Engineer: The target is a protein adenylyltransferase from Amycolatopsis endophytica, possibly just one domain of it: MYEWASRTRTVNISKEQSTFCAWQFVDDEISAILAQLEQDRWLVGLNREKFVERLAHYYGEINARHPFREGNGRTQRAFLRQLAAAAGWRLDWSALNRDDNLTASRENFRTAGTGLLIRVLNPVVVRI

The starting binder is a nanobody of 112 residues: EVQLVESGGGLVQAGGSLRLSCVASGINIKNDRMAWYRQPPGNERDWVATIFLDATEYADSVKGRFTVSRDNAKNTLYLQMNSLEPEDTATYYCWDADSNIWGQGTLVTVSS

In silico complex, binder last:
């Protein structure tokens, strides 16, 4: 499992720019997502509605690129949990409905649309 | 500066095959989410197929009959349509989700 693919490391994003330099990337698709997040100020300073909207965007983009594969969703969830925590939110993944998530992720793959993903992620996002 | 140009449409008998092409210029489509849509006469535009990297998905109505693919060397997206039915009659559009650019469409008419 580990010899080919360098494991993408999740680091504490609440630390300054030096924390972000510690990340290891396995491909260009992850790097593109992280560059977009930097432009989005790591989702800091958003109200709940806007945070869920932007989180759904990145959740969908990661899923569509398959950098974490369905069988390796732990890495994706760990990364997003750290991102959310640094922005003042806790992600309760136990609130994610499995069938609704599958439907929403397929809609997102097909069309880049996030409407169903927002609905399925809304109960996942809790204020710290 | 980004253009998508579809071609390969035409009149075909039911049971026949066509291959549609969508040539992109101004962008490299290798890593883009690309899709085919179709608009039957007098109806709304319907999703047909999406390709992103090496993953593909298809509308239920075309599964097993249509195949989406791309040729990175030619910067071209393809839709291979087999076992065509009159219900497949539509204008087919190529779409690049990353740039939100549509082609002008190519008409496919399937006669019985």
């Amino acid at each position: 499992m580990y010899e080919w693919a360098s494991r993408t490391r999740t680091v504490n994003i609440s630390k300054e720019q030096s924390t972000f330099c510690a990340w290891q990337f396995v491909d260009d698709e992850i790097s593109a997502i992280l560059a977009q997040l930097e432009q989005d100020r790591w989702l800091v300073g958003l109200n709940r509605e806007k945070f869920v909207e932007r989180l759904a965007h990145y959740y969908g983009e990661i899923n569509a690129r398959h950098p974490f594969r369905e069988g390796n969703g732990r890495t994706q969830r760990a990364f997003l949990r750290q991102l959310a925590a640094a922005a003042g939110w806790r992600l309760d993944w136990s609130a994610l409905n499995r069938d609704d998530n599958l439907t929403a992720s397929r809609e997102n793959f097909r069309t880049a649309g996030t409407g169903l993903l927002i609905r399925v992620l809304n109960p996942v996002v809790v204020r710290i | 500066e980004v253009q998508l140009v579809e071609s390969g449409g035409g009149l075909v008998q039911a049971g026949g095959s066509l291959r549609l092409s969508c040539v992109a210029s101004g962008i490299n489509i290798k890593n883009d989410r690309m899709a085919w849509y179709r608009q039957p006469p007098g109806n709304e535009r319907d999703w047909v197929a999406t390709i992103f990297l090496d993953a593909t998905e298809y509308a239920d109505s075309v599964k097993g009959r249509f195949t989406v693919s791309r040729d990175n060397a030619k910067n071209t997206l393809y839709l291979q349509m087999n076992s065509l039915e009159p219900e497949d009659t539509a204008t087919y559009y190529c779409w690049d989700a990353d740039s939100n650019i549509w082609g002008q469409g190519t008409l496919v008419t399937v006669s019985s």

Numbering runs sequentially along each chain. How does the binder sit?

Analyst: It lies against a mostly helical surface. In CDR1, Arg33 forms a salt bridge with target Glu61. CDR2 covers the target's Ala64, Arg65, Phe109 and Arg110, while framework Trp47 rests on target Arg110 and CDR3's Trp95 on target Thr111. All structures and binding effects here are computed, not measured.

Engineer: The first trial is T50Y, in CDR2. What happens?

Analyst: Predicted affinity is far lower. Thr50 packs against target Phe109 and Arg110 and hydrogen bonds to the latter's backbone. With tyrosine, the binder has no reliable placement, probably because the ring is too bulky for this spot.

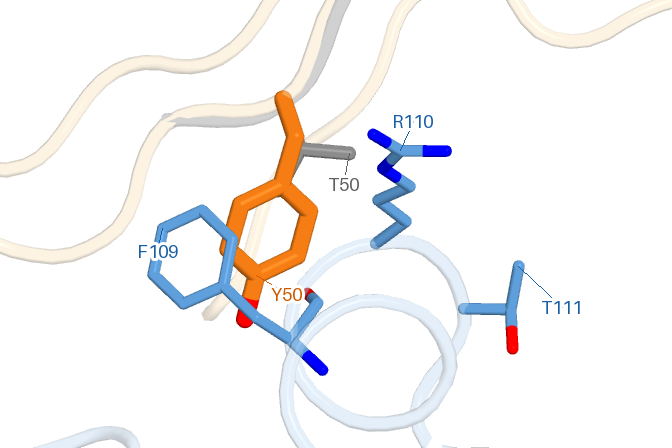
T50Y laid onto the earlier pose near target Phe109, Arg110 and Thr111, with the old side chain gray, the new one orange and target residues blue. Only one of the repeated predictions is pictured each time, with dashes for its possible hydrogen bonds; the description keeps to bonds found in a majority of the models.

Engineer: What about L53V, also in CDR2?

Analyst: Predicted affinity is about the same as the parent sequence's. Leu53 leans on target Arg65, while the shorter valine makes no lasting contact, so that packing seems dispensable. Binder Arg33 also moves its hydrogen bond from the backbone of target Asn108 to that of Phe109.

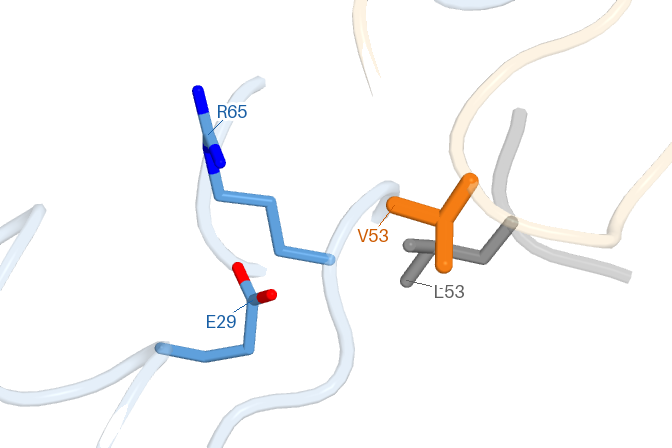
L53V with target Glu29 and Arg65.

Engineer: And N31R, in CDR1?

Analyst: It leaves predicted affinity essentially unchanged. Asn31 only grazes target Glu29, whereas arginine forms a salt bridge with it, and binder Arg33 gains a hydrogen bond to the target's Phe109 backbone. Water may compete well for a charge pair at the rim.

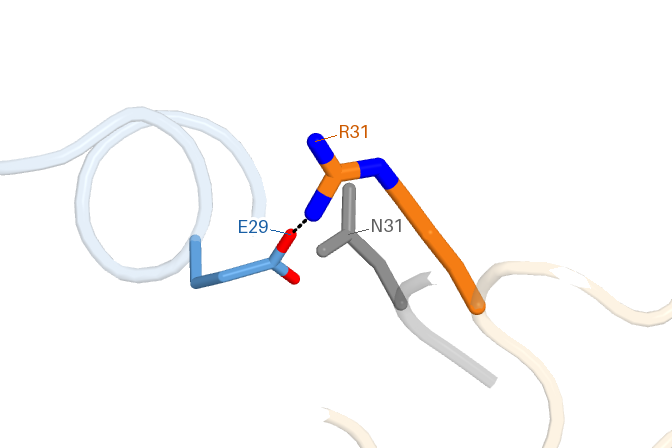
N31R with target Glu29.

Engineer: How does F52N fare in CDR2?

Analyst: Predicted affinity drops sharply. Phe52 covers the target's Ala64, Arg65 and Phe109, and with asparagine no convincing complex emerges. A small polar amide is probably a poor cover for this largely nonpolar patch.

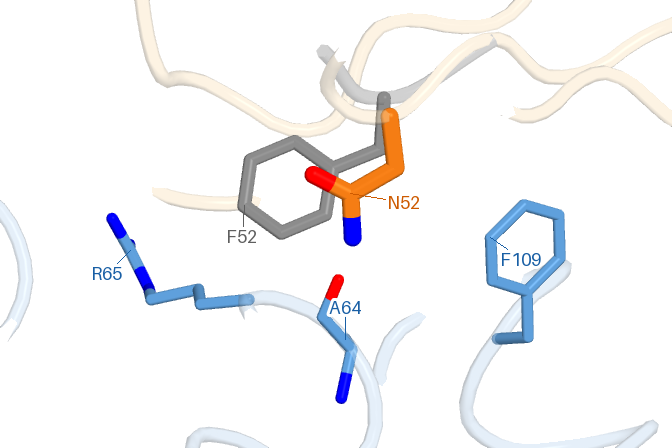
F52N with target Ala64, Arg65 and Phe109.

Engineer: What does R33N do in CDR1?

Analyst: It gives much lower predicted affinity. Though close to the like-charged target Arg65, Arg33 pairs with Glu61, hydrogen bonds to the Asn108 backbone and packs on Ala112. Asparagine has neither its charge nor its reach, which may be why the pose becomes uncertain.

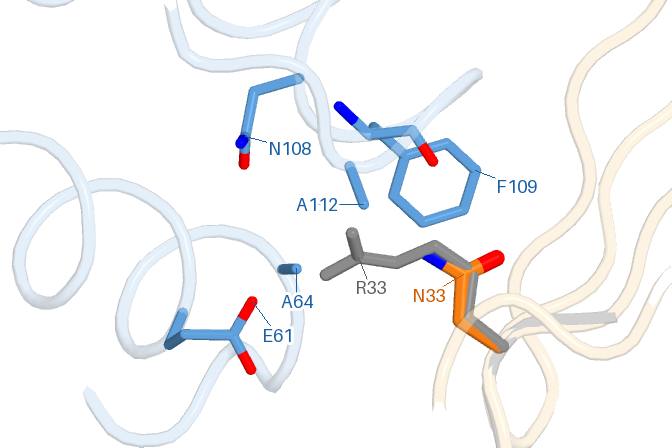
R33N laid onto the earlier pose near target Glu61, Asn108 and Ala112.

Engineer: And R33S?

Analyst: Predicted affinity is again far lower, with no dependable pose. Serine can hydrogen bond, but it is shorter still and cannot replace the salt bridge to target Glu61.

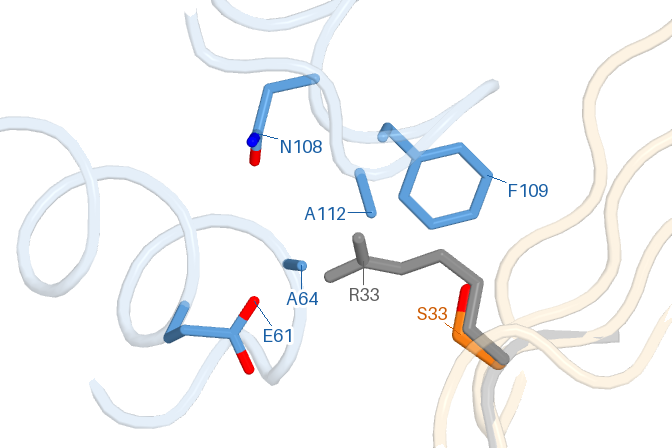
R33S laid onto the earlier pose near target Glu61, Asn108 and Ala112.

Engineer: What comes of F52D?

Analyst: A large fall in predicted affinity, and the binder's position is unresolved. Aspartate might in principle pair with target Arg65, but it removes the ring covering Ala64 and Phe109, and burying a charge there is likely costly.

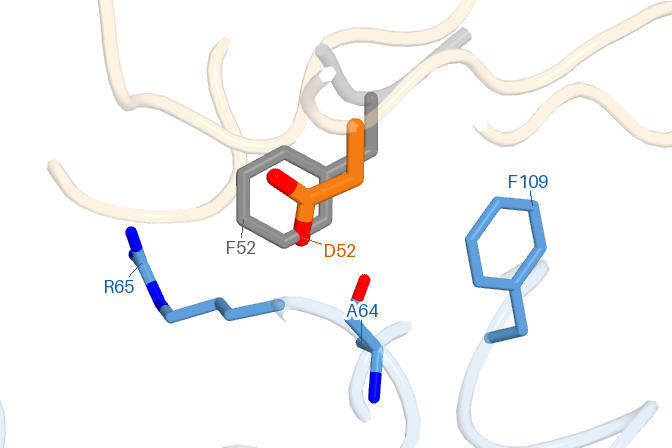
F52D with target Ala64, Arg65 and Phe109.

Engineer: How about L53Q?

Analyst: Predicted affinity hardly moves. Glutamine keeps leucine's packing on target Arg65 and adds a hydrogen bond to target Glu29. Together with valine, this suggests a tolerant position.

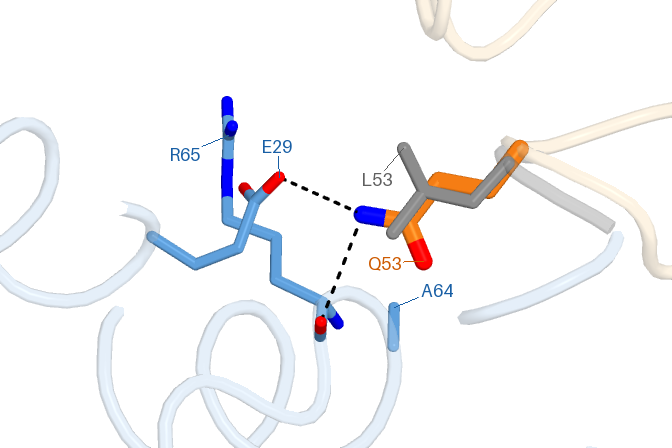
L53Q with target Glu29, Ala64 and Arg65.

Engineer: What does A55Q bring to CDR2?

Analyst: No real change in predicted affinity. Ala55 touches target Phe109. Glutamine keeps that contact, packs on target His66, and hydrogen bonds to His66 and the Ala64 backbone, while binder Arg33 bonds to the Phe109 backbone. The added contacts don't explain the flat result.

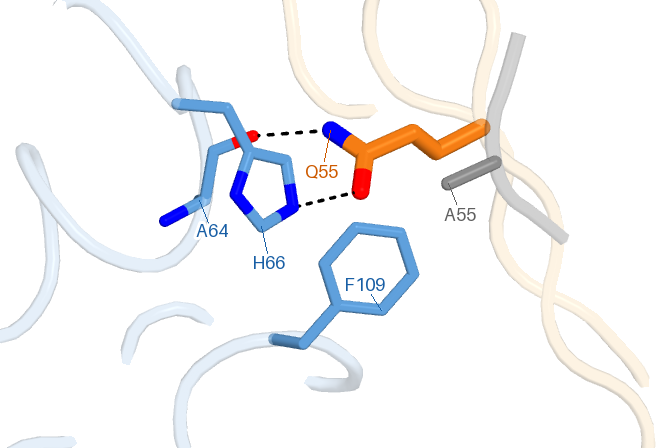
A55Q with target Ala64, His66 and Phe109.

Engineer: And E57D, further along CDR2?

Analyst: Predicted affinity is higher, and this variant becomes the parent sequence. Glu57 packs on target Phe109 and forms a salt bridge with Arg110. Aspartate keeps both, packs on Arg110 too and pairs with target Arg106. The shorter side chain seems to place its charge better among these arginines.

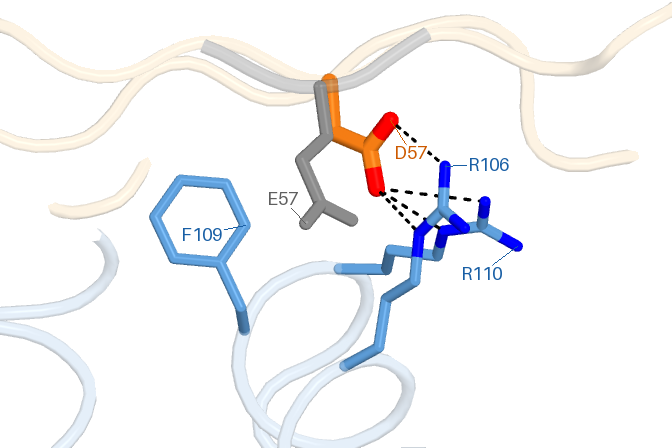
E57D with target Arg106, Phe109 and Arg110.

Engineer: With Asp57 in place, what does A35Q do at the end of CDR1?

Analyst: It lowers predicted affinity greatly. Ala35 just brushes target Arg110, and with glutamine the binder finds no trustworthy pose. There may simply be no room for a longer side chain.

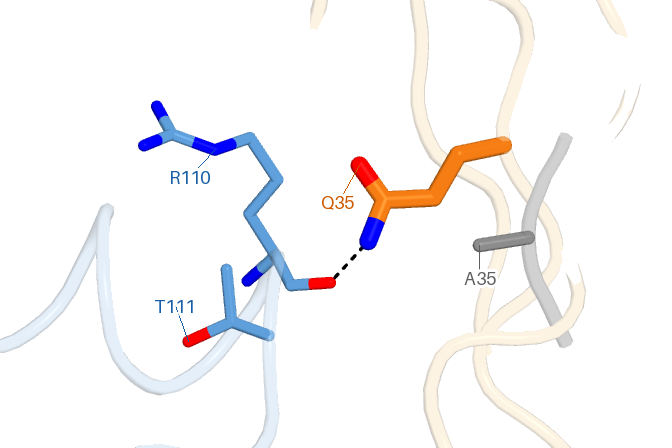
A35Q with target Arg110 and Thr111.

Engineer: What about R33F?

Analyst: Predicted affinity falls far below the parent sequence's, and the docking is uncertain. Phenylalanine offers bulk for packing on target Ala112, but cannot make arginine's salt bridge to Glu61 or its hydrogen bond to the Asn108 backbone.

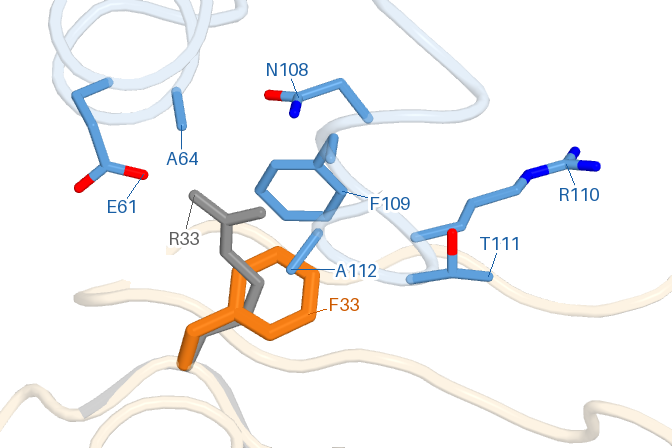
R33F laid onto the earlier pose near target Glu61, Asn108 and Ala112.

Engineer: And R33L?

Analyst: Here too predicted affinity is much lower, without a settled pose. Leucine mimics only arginine's nonpolar stem. Polar and hydrophobic replacements fare alike, which points to a need for a long, positive side chain facing target Glu61.

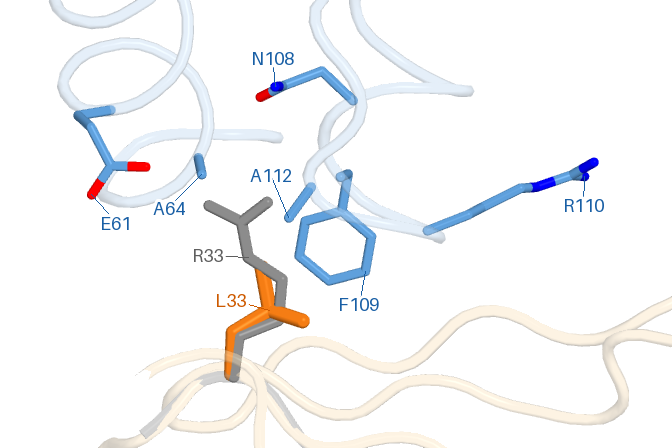
R33L laid onto the earlier pose near target Glu61, Asn108 and Ala112.

Engineer: How does W95H fare in CDR3?

Analyst: Predicted affinity is lower. Trp95 packs on target Thr111, whereas the smaller histidine holds no consistent contact, and binder Asp57 loses its packing on target Arg110. Binder Ala97 now touches Thr111 and binder Arg33 gains hydrogen bonds to target Asn108 and Phe109, but these apparently cannot replace the broad ring.

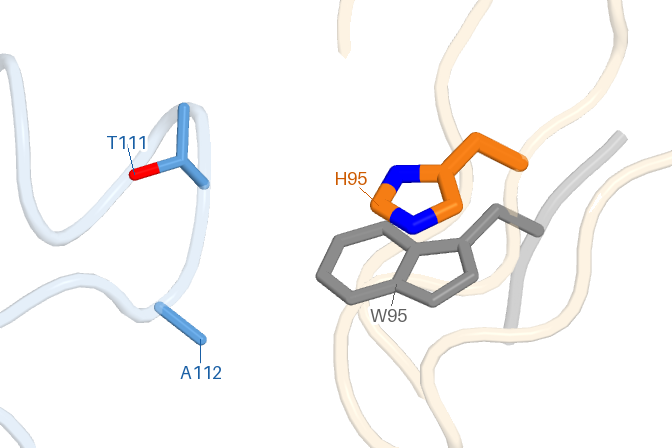
W95H with target Thr111 and Ala112.

Engineer: What happens with D57S?

Analyst: Predicted affinity is far lower. Serine still touches target Phe109, but the salt bridges to Arg106 and Arg110 go, along with the packing on Arg110. Binder Lys63 no longer sits near the like-charged target Arg106, yet that relief seems minor beside losing the negative charge.

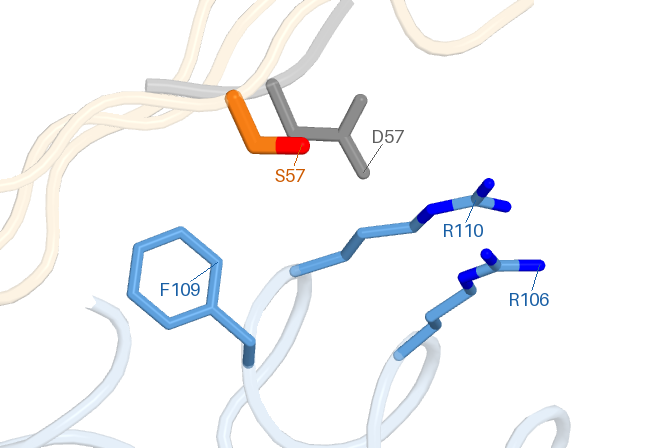
D57S with target Arg106, Phe109 and Arg110.

Engineer: And F52L?

Analyst: The edit gives higher predicted affinity, so Leu52 joins Asp57 in the parent sequence. Leucine packs on the same target residues as phenylalanine: Ala64, Arg65 and Phe109. The contacts alone don't explain the gain, though a branched side chain may fit more snugly while staying hydrophobic, unlike asparagine or aspartate.

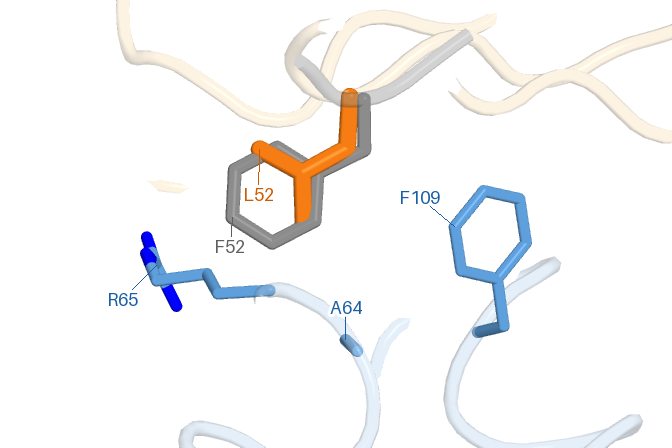
F52L with target Ala64, Arg65 and Phe109.

Engineer: What does T56Q do in CDR2?

Analyst: Predicted affinity stays level, and the parent sequence keeps Thr56. Threonine and glutamine both merely skim target Phe109, so this side chain probably contributes little.

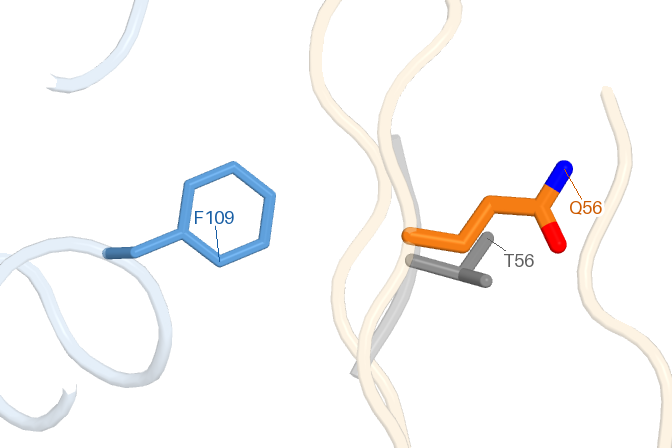
T56Q with target Phe109.

Engineer: Which design is best overall?

Analyst: The one carrying E57D and F52L, with a confidently modelled interface and far higher predicted affinity than the start: EVQLVESGGGLVQAGGSLRLSCVASGINIKNDRMAWYRQPPGNERDWVATILLDATDYADSVKGRFTVSRDNAKNTLYLQMNSLEPEDTATYYCWDADSNIWGQGTLVTVSS

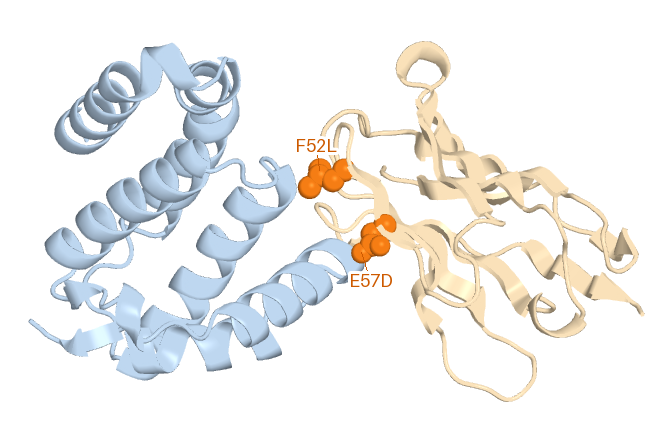
The whole final complex, with the target pale blue, the binder pale orange and the side chains that differ from the start as orange spheres.

Engineer: So what does this target want from a binder?

Analyst: The predictions favor hydrophobic packing flanked by matched charges. On the binder, that means arginine at 33 facing target Glu61, and a hydrophobic residue at 52 over the target's Ala64, Arg65 and Phe109, with leucine ahead of phenylalanine. Position 57 needs an acid, preferably aspartate. Its steady partner is target Arg110, since the Arg106 bridge is absent from the final model.

They also favor keeping the binder's compact Thr50 and Ala35 beside target Arg110, and its broad Trp95 on target Thr111. Binder Trp47 contacts both those target residues in the final model, and binder Asp98 pairs with target Arg65 while lying near the like-charged Glu61, but neither position is tested.

The edits to avoid are those that neutralize binder positions 33 or 57, make 52 polar, enlarge 35 or 50, or shrink 95. Positions 31, 53, 55 and 56 tolerate the edits tried, but extra hydrogen bonds or salt bridges from these outer positions bring no predicted gain in affinity.